# Mutating a minibinder against a bAvd-like protein

The target, a bAvd-like domain-containing protein from Candidatus Moranbacteria (possibly one domain of it): MPKTDQLPIYLKLWLLLKYSYKMTGNFPRNHKHTIGQDLLNLGWQCIDLIFIINSADNEKKNGSIKQLSLKFDQLKMRFRMVAETEIISPKQLAHIYENYLYPIGDQIGSWQKWAIEEEAKSINNKTINNDADNI

The starting binder, 74 residues long: MERDFEERLDQQIEAVLRQLKDPEAREELFRLLAEEEEAAEAEGTDDGRDTARFLRRLAERFRRIIARNPELRR

Backbone model:
């Protein structure tokens, strides 16, 4: 993945978190510091994982991107839960999916596909170099 | 809450810039920020205008951090 491909993920997650701070600030008091805080924490954990992924060698990023994908699934579940319990409306949930969750999910998927290719490329390079040395 | 968001965002800005030393990557960052700002403004809502202001300030902060760090100006 070119280094710029993770920028849309950062940006959309930052925007999602900005939106989520405003959204959870409007939650009833008994939900703000429970499910609301849990949702915000999961969002920041996704961002923290991007930093970890970017610090890893390219051929080792796939494992960390899997962790990001799982964390993002948990975050999506939290948004669905607050809608199912009527803390937010179905229309608000649809807005969140269309503007943030769908684009982020697509970008994580693209990043993971690239990382799988980088991992495979690293293995092939080792095989090729070993064969050349044995000539 | 929102103060917490901005403080954590500031830490992320420096981390992103240290990973985006390539001038082409930085141009793409600023192009993306401008595109998202335009889209947010076009929503015509208070939330959209708020988002556009945030993105504008974010671009300004990226530029300021680049200007202050000689190793980032290559």
């Amino acid at each position: 993945m070119p280094k710029t491909d993770q920028l849309p993920i950062y940006l959309k997650l930052w925007l999602l978190l900005k939106y989520s701070y405003k959204m959870t600030g409007n939650f009833p008091r008994n939900h703000k510091h429970t499910i609301g805080q849990d949702l915000l924490n999961l969002g920041w954990q996704c961002i923290d994982l991007i930093f970890i992924i970017n610090s890893a060698d390219n051929e080792k990023k796939n494992g960390s991107i899997k962790q990001l994908s799982l964390k993002f699934d948990q975050l999506k579940m939290r948004f669905r839960m607050v809608a199912e319990t009527e803390i937010i409306s179905p229309k608000q949930l649809a807005h969140i999916y269309e503007n943030y969750l769908y684009p982020i999910g697509d970008q994580i998927g693209s990043w993971q596909k690239w990382a799988i290719e980088e991992e495979a490329k690293s293995i092939n390079n080792k095989t090729i170099n070993n064969d050349a040395d044995n000539i | 809450m929102e103060r917490d968001f901005e403080e954590r965002l500031d830490q992320q800005i420096e981390a992103v810039l240290r990973q985006l030393k390539d001038p082409e990557a930085r141009e793409e960052l600023f192009r993306l920020l401008a595109e998202e700002e335009e889209a947010a403004e076009a929503e015509g809502t208070d939330d959209g205008r708020d988002t556009a202001r945030f993105l504008r300030r974010l671009a300004e902060r990226f530029r300021r951090i680049i200007a202050r760090n000689p190793e980032l100006r290559r």

The site is a helical surface where exposed aromatics and leucines lie beside lysines. Binder helix 1 runs along target Trp14, Tyr21, Trp44 and Phe51, helix 2 covers target Leu7, Pro8 and Leu11, and helix 3 meets target Trp14, Leu15 and Lys18.

All structures and binding effects here are predictions; none has been measured. Each step mutates the parent sequence, meaning the best binder so far, and is compared with it.

## Step 1

Q: Would p.Leu32Val, in helix 2, make a stronger or a weaker candidate?

A: Neither; the two are predicted to be about equivalent, and the parent sequence stays. Leucine rests on target Leu7, Pro8 and Leu11, while the shorter valine reaches only Leu7. New contacts from binder Leu20 to target Thr4 and binder Thr51 to target Leu15 may compensate.

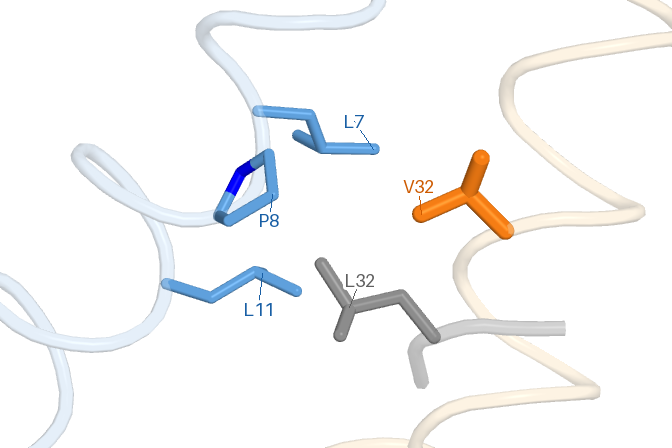
The p.Leu32Val site with target Leu7, Pro8 and Leu11; in close-ups, the old side chain is gray, the new one orange and target residues blue. Each close-up shows one of several predicted models, with close polar atoms joined by dashes; the discussion ignores those that don't recur across predictions.

## Step 2

Q: Does p.Leu9Arg/p.Phe54His, in helices 1 and 3, improve binding?

A: No, predicted binding is far worse, and the pair is dropped. In the parent sequence, Leu9 lies against target Trp14, and Phe54 against target Leu15 and Lys18. The variant cannot be placed reliably on the target. Putting charged or polar groups on these greasy surfaces is plausibly costly, though either mutation could be responsible.

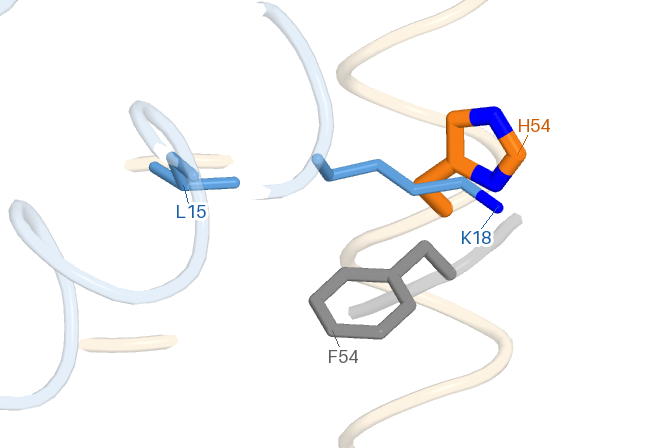
The p.Phe54His site with target Leu15 and Lys18.

## Step 3

Q: Suppose p.Met1Phe/p.Leu29Phe is introduced, at the N-terminus and in helix 2. What happens to binding?

A: Predicted binding stays put, as does the parent sequence. Met1 has no consistent partner, whereas Phe1 meets target Tyr21, Gly25, Lys32 and His33. Phe29 keeps the leucine's contact with target Leu7 and adds Trp14. The extra contacts bring no evident benefit, perhaps because a flexible terminus is costly to pin down.

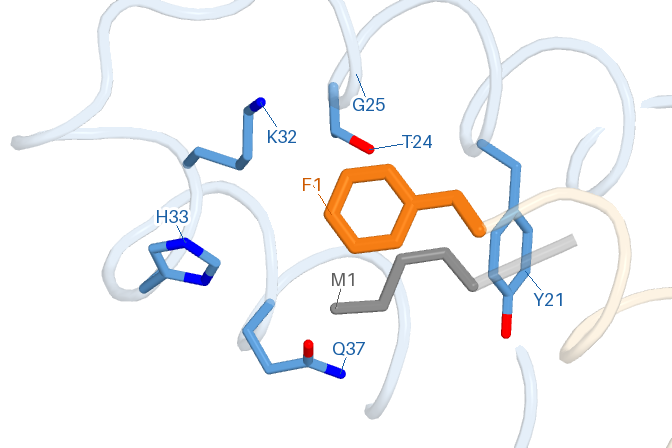
The p.Met1Phe site with target Tyr21, Thr24, Gly25, Lys32, His33 and Gln37.

## Step 4

Q: Would p.Phe5Val/p.Asp47Glu, in helices 1 and 3, hurt how the binder sticks?

A: Yes, it is predicted to hurt, and neither mutation is kept. Phe5 spans target Leu17, Lys18, Tyr21 and Trp44; valine retains only Trp44. Helix 1 also loses hydrogen bonds to target Tyr21 and Asn54. Unlike the unengaged Asp47, Glu47 reaches target Tyr19 and hydrogen-bonds to His95 and Tyr100. The losses along helix 1 probably outweigh that gain.

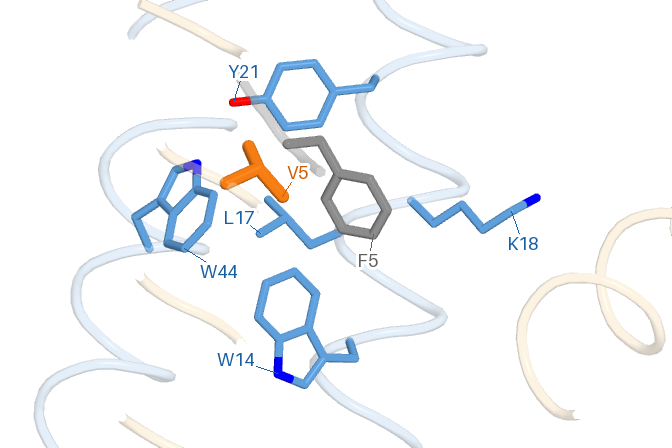
The p.Phe5Val site with target Trp14, Leu17, Lys18, Tyr21 and Trp44.

## Step 5

Q: For p.Glu2Ser, in the N-terminal loop, which way does binding move?

A: Upward: predicted binding improves, and this variant becomes the parent sequence. Both glutamate and serine lie against target Tyr21, so the contacts do not explain the gain. Serine often caps the start of a helix and might steady helix 1, but that is conjecture.

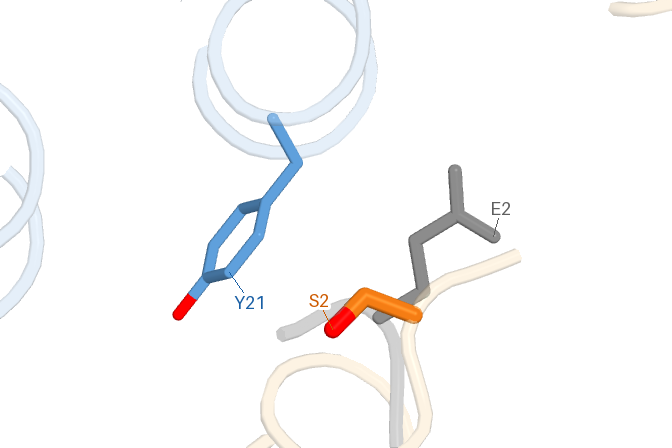
The p.Glu2Ser site with target Tyr21.

## Step 6

Q: Would p.Phe5Trp/p.Leu29Ile, in helices 1 and 2, make a stronger or a weaker candidate?

A: Weaker, by prediction, so it is set aside. Trp5 keeps the phenylalanine's contacts with target Lys18, Tyr21 and Trp44 but misses Leu17, and binder Ser2 and Asp4 both let go of target Tyr21. Ile29 touches target Leu7 just as leucine does. The larger ring may fit less snugly, although the isoleucine could also contribute.

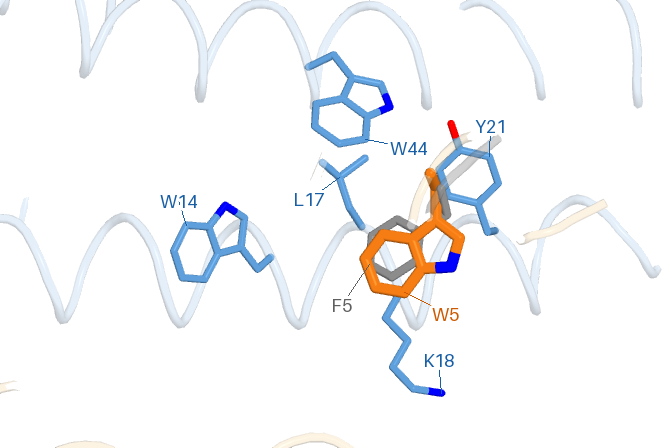
The p.Phe5Trp site with target Trp14, Leu17, Lys18, Tyr21 and Trp44.

## Step 7

Q: Does p.Asp4Tyr/p.Arg8Trp, both in helix 1, improve binding?

A: No, it is predicted to make binding much worse, and the parent sequence stands. Asp4 hydrogen-bonds to target Tyr21, and Arg8 lies along target Trp44, a favorable pairing of cation and aromatic ring. The variant has no dependable bound arrangement. Two bulky rings a turn apart may crowd this aromatic patch.

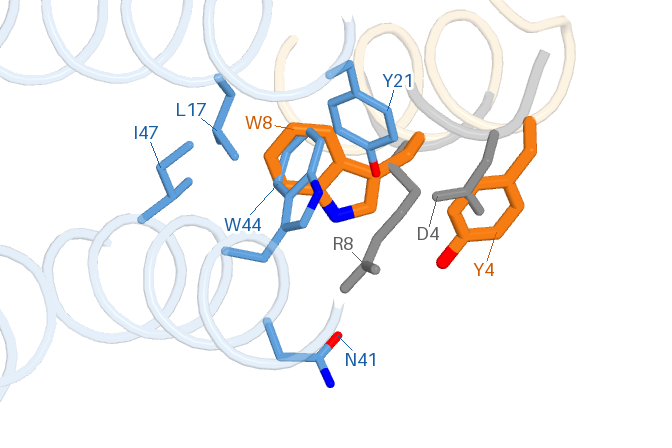
The p.Asp4Tyr/p.Arg8Trp variant laid onto the parent sequence's pose, with target Leu17, Tyr21, Asn41, Trp44 and Ile47.

## Step 8

Q: Suppose p.Asp4Gly/p.Asp47Lys is introduced, in helices 1 and 3. What happens to binding?

A: Predicted binding falls sharply, and the pair is discarded. Gly4 gives up the hydrogen bond to target Tyr21 and may loosen the helix. Asp47, which in this parent sequence forms a salt bridge with target Lys22, becomes a lysine that rests on target His95. A positive charge probably suits this lysine-bearing surface poorly, but the two effects cannot be separated.

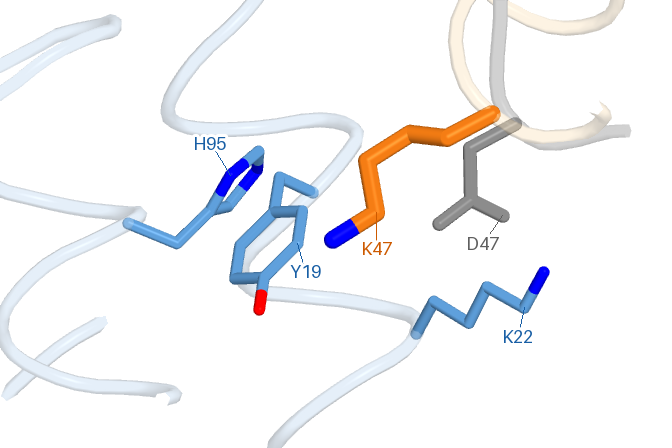
The p.Asp47Lys site with target Tyr19, Lys22 and His95.

## Step 9

Q: Would p.Ala15Gln/p.Glu36Trp, in helices 1 and 2, hurt how the binder sticks?

A: No, it is expected to help, and both mutations enter the parent sequence. Glu36 touches target Leu11 and forms a salt bridge with Lys12. Tryptophan gives up the bridge but covers target Pro8, Leu11, Lys12 and Leu15, a largely nonpolar patch that plausibly suits a broad ring.

Gln15 stays on target Phe51, as alanine does. Binder Gln12 gains a hydrogen bond to target Trp14 while losing one to Asp48. This step alone cannot divide the credit.

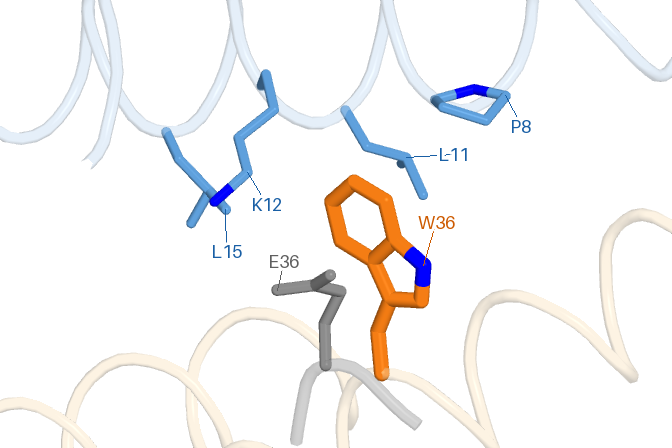
The p.Glu36Trp site with target Pro8, Leu11, Lys12 and Leu15.

## Step 10

Q: For p.Gln19Glu/p.Leu58Glu, in helices 1 and 3, which way does binding move?

A: Steeply downward in the prediction, so neither is retained. Gln19 leans on target Phe51 and hydrogen-bonds to its backbone and to Ser55; Leu58 sits against target Trp14. No convincing complex emerges for the variant. Glutamate lacks glutamine's hydrogen-bond donor and, at position 58, would probably bury a charge.

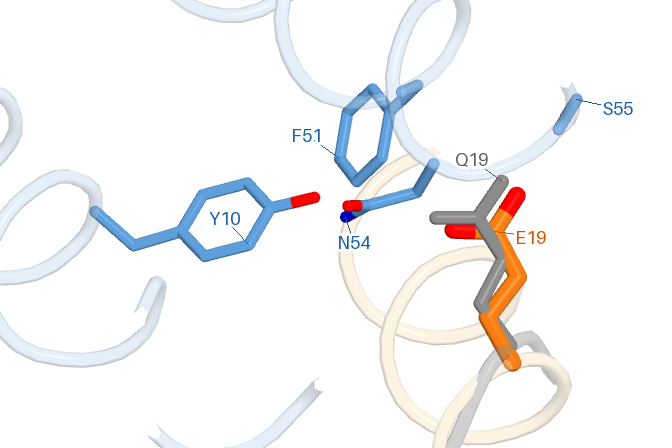
The p.Gln19Glu mutation, with the variant laid onto the parent sequence's pose, beside target Tyr10, Phe51, Asn54 and Ser55.

## Step 11

Q: Would p.Ala25Leu/p.Asp50Asn, in helices 2 and 3, make a stronger or a weaker candidate?

A: Much weaker, the prediction suggests, and the parent sequence is unchanged. Ala25 only grazes target Thr4, while Asp50 forms a salt bridge with target Lys18. The variant's position on the target is uncertain. Neutral asparagine cannot preserve the charge pairing, and leucine may be too large for the alanine's place; either could matter.

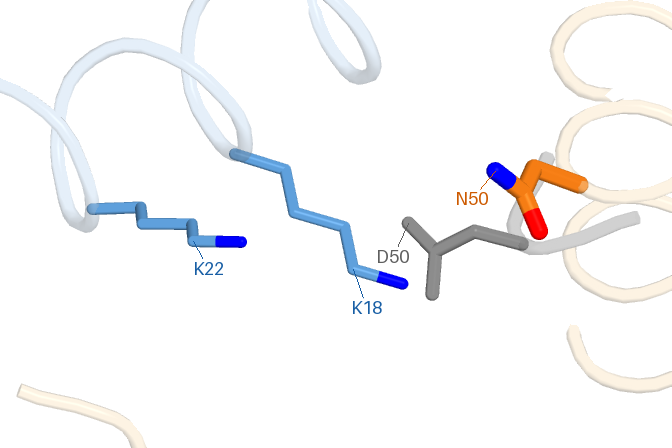
The p.Asp50Asn site with target Lys18 and Lys22.

## Step 12

Q: Does p.Leu9Ile/p.Leu20Met, in helix 1 and the following loop, improve binding?

A: No, computed binding is far worse, and the pair is left behind. Ile9 still touches target Trp14, and Met20 reaches target Leu7, where leucine only brushes Lys3 and Thr4. However, binder Gln12 trades its hydrogen bond to target Trp14 for simple contact. Isoleucine's branching near the backbone may disturb the fit, though these small shifts hardly explain so large a drop.

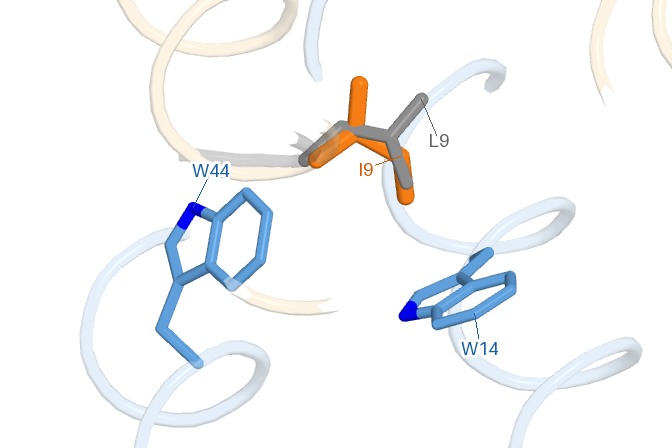
The p.Leu9Ile site with target Trp14 and Trp44.

## Step 13

Q: Suppose p.Gln19Asn/p.Leu20Glu is introduced, where helix 1 ends. What happens to binding?

A: Predicted binding decreases greatly, so the parent sequence remains. Asparagine, one carbon shorter, loses the hydrogen bonds to target Ser55 and the Phe51 backbone, seemingly for lack of reach. Glu20, like leucine, scarcely meets the target, but might disrupt the binder's own packing. Farther off, binder Gln12 loses its bond to target Trp14, and binder Trp36 leaves target Leu15.

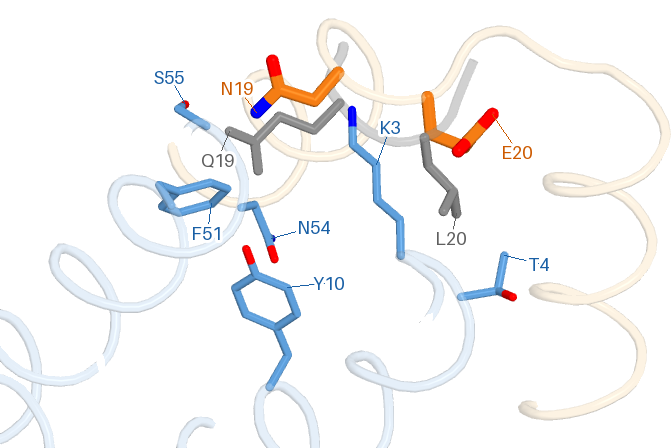
The p.Gln19Asn/p.Leu20Glu sites with target Lys3, Thr4, Tyr10, Phe51, Asn54 and Ser55.

## Step 14

Q: Would p.Trp36Ile, in helix 2, hurt how the binder sticks?

A: Yes, weaker binding is predicted, and tryptophan stays. The ring covers target Pro8, Leu11, Lys12 and Leu15, whereas isoleucine just skims Leu11. The salt bridge from binder Asp50 to target Lys18 also disappears. This single mutation shows that Trp36 contributes in the model, and suggests that the patch needs breadth as well as hydrophobicity.

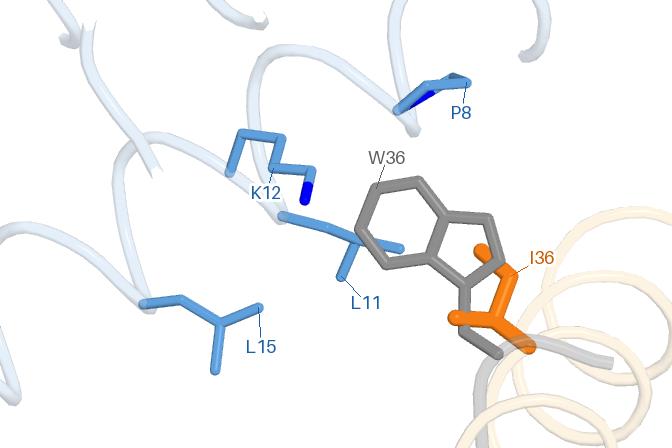
The p.Trp36Ile site with target Pro8, Leu11, Lys12 and Leu15.

## Step 15

Q: For p.Leu32Ile/p.Leu58Ala, in helices 2 and 3, which way does binding move?

A: Downward: modelled binding deteriorates severely, and both are dropped. Ile32 keeps target Leu7 but loses Pro8 and Leu11. Ala58 no longer reaches target Trp14, and binder Gln12 loses its hydrogen bond to that ring. Valine at position 32 sheds the same contacts harmlessly in step 1, so a gap at position 58 is the likelier cause.

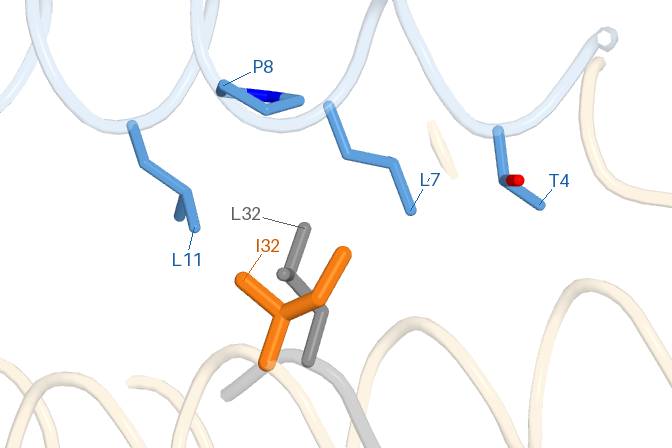
The p.Leu32Ile site with target Thr4, Leu7, Pro8 and Leu11.

## Step 16

Q: Would p.Asp47Glu/p.Thr51Asn, both in helix 3, make a stronger or a weaker candidate?

A: Stronger, according to the prediction, and this becomes the parent sequence. Asp47 now only brushes target His95; the longer glutamate lies against target Tyr19 and hydrogen-bonds to His95 and Tyr100. Asn51 keeps threonine's contact with target Leu15 and adds hydrogen bonds to Lys18 and Tyr100.

Together they appear to extend the interface with a polar network, though neither is tested alone. Glu47 makes the same contacts in step 4, which hints that Val5 is the liability there.

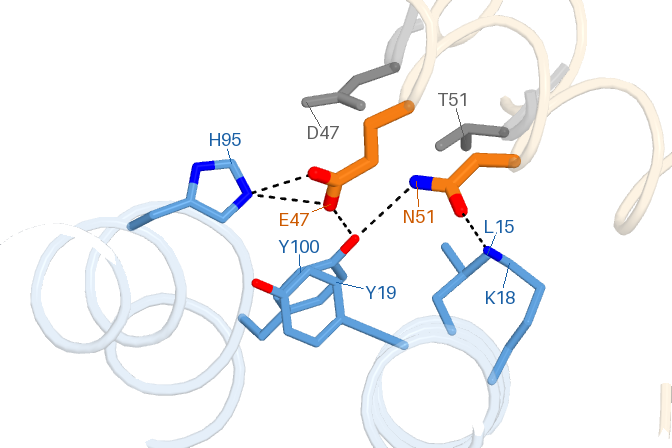
The p.Asp47Glu/p.Thr51Asn sites with target Leu15, Lys18, Tyr19, His95 and Tyr100.

## Step 17

Q: Does p.Leu9Phe, in helix 1, improve binding?

A: No, predicted binding is far worse, so leucine is retained. Phenylalanine still touches target Trp14, but binder Phe5 loses target Lys18, and binder Gln12 loses its hydrogen bonds to target Trp14 and the Trp44 backbone. The bulkier ring probably displaces its neighbors. Alongside the arginine and isoleucine variants, this suggests that leucine's particular shape matters.

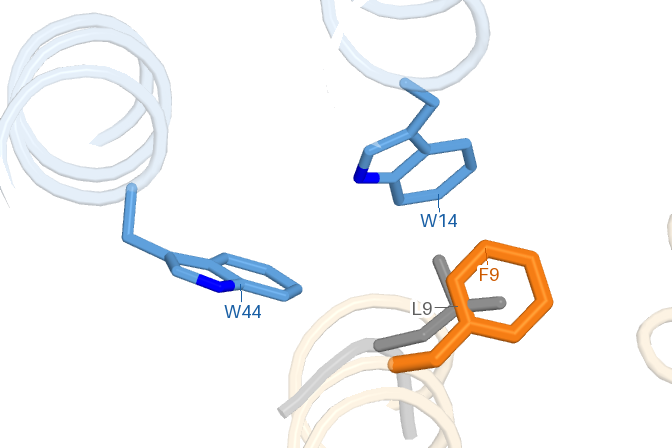
The p.Leu9Phe site with target Trp14 and Trp44.

## Step 18

Q: Suppose p.Asp4Phe/p.Leu33Ile is introduced, in helices 1 and 2. What happens to binding?

A: Predicted binding holds about steady, and the parent sequence is kept. Phe4 exchanges the hydrogen bond to target Tyr21 for glancing contact with Tyr21 and Trp44. Ile33 touches target Leu11 as leucine does, and binder Leu32 regains target Pro8 and Leu11. The Asp4 bond thus seems dispensable, which shifts suspicion in steps 7 and 8 toward Trp8, Lys47 or glycine's flexibility.

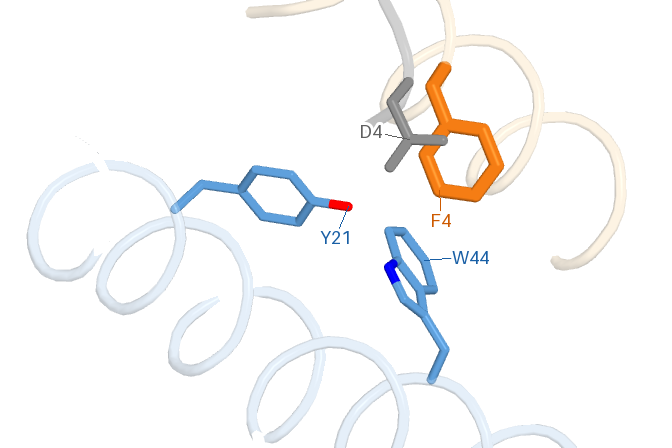
The p.Asp4Phe site with target Tyr21 and Trp44.

## What this target wants

The best design comes from step 16 and carries p.Glu2Ser/p.Ala15Gln/p.Glu36Trp/p.Asp47Glu/p.Thr51Asn. It is predicted to bind far better than the starting binder, with a confidently modelled interface.

Its sequence: MSRDFEERLDQQIEQVLRQLKDPEAREELFRLLAEWEEAAEAEGTDEGRDNARFLRRLAERFRRIIARNPELRR

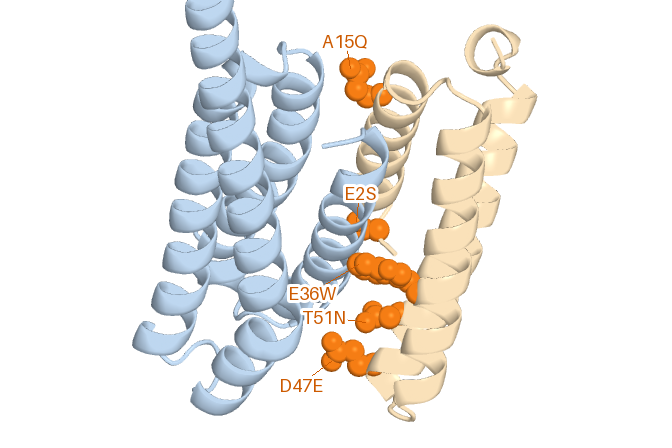
The whole final complex, with the target pale blue, the binder pale orange and side chains that differ from the start as orange spheres.

The predictions favor a closely fitted nonpolar center around target Trp14, supplied by binder Leu9, Val16, Phe54, Leu58 and Phe62. On either side, they favor binder Phe5 across target Leu17, Lys18, Tyr21 and Trp44, and a broad ring, binder Trp36, over target Pro8, Leu11, Lys12 and Leu15.

Around this center, they favor polar side chains with enough reach. Binder Gln12 bonds to target Trp14, Trp44 and Asp48, and binder Gln19 to target Phe51, Asn54 and Ser55. Binder Glu47, Asp50 and Asn51 engage target Lys18, His95 and Tyr100. Serine is preferred to glutamate at binder position 2, while positions 1, 4, 29, 32 and 33 tolerate some substitutions.

The predictions argue against replacing binder Leu9 or shrinking Trp36. Less certainly, since the evidence comes from paired mutations, they discourage resizing binder Phe5, placing charges or gaps beside target Trp14, shortening binder Gln19, and removing the acids that face the target's lysines.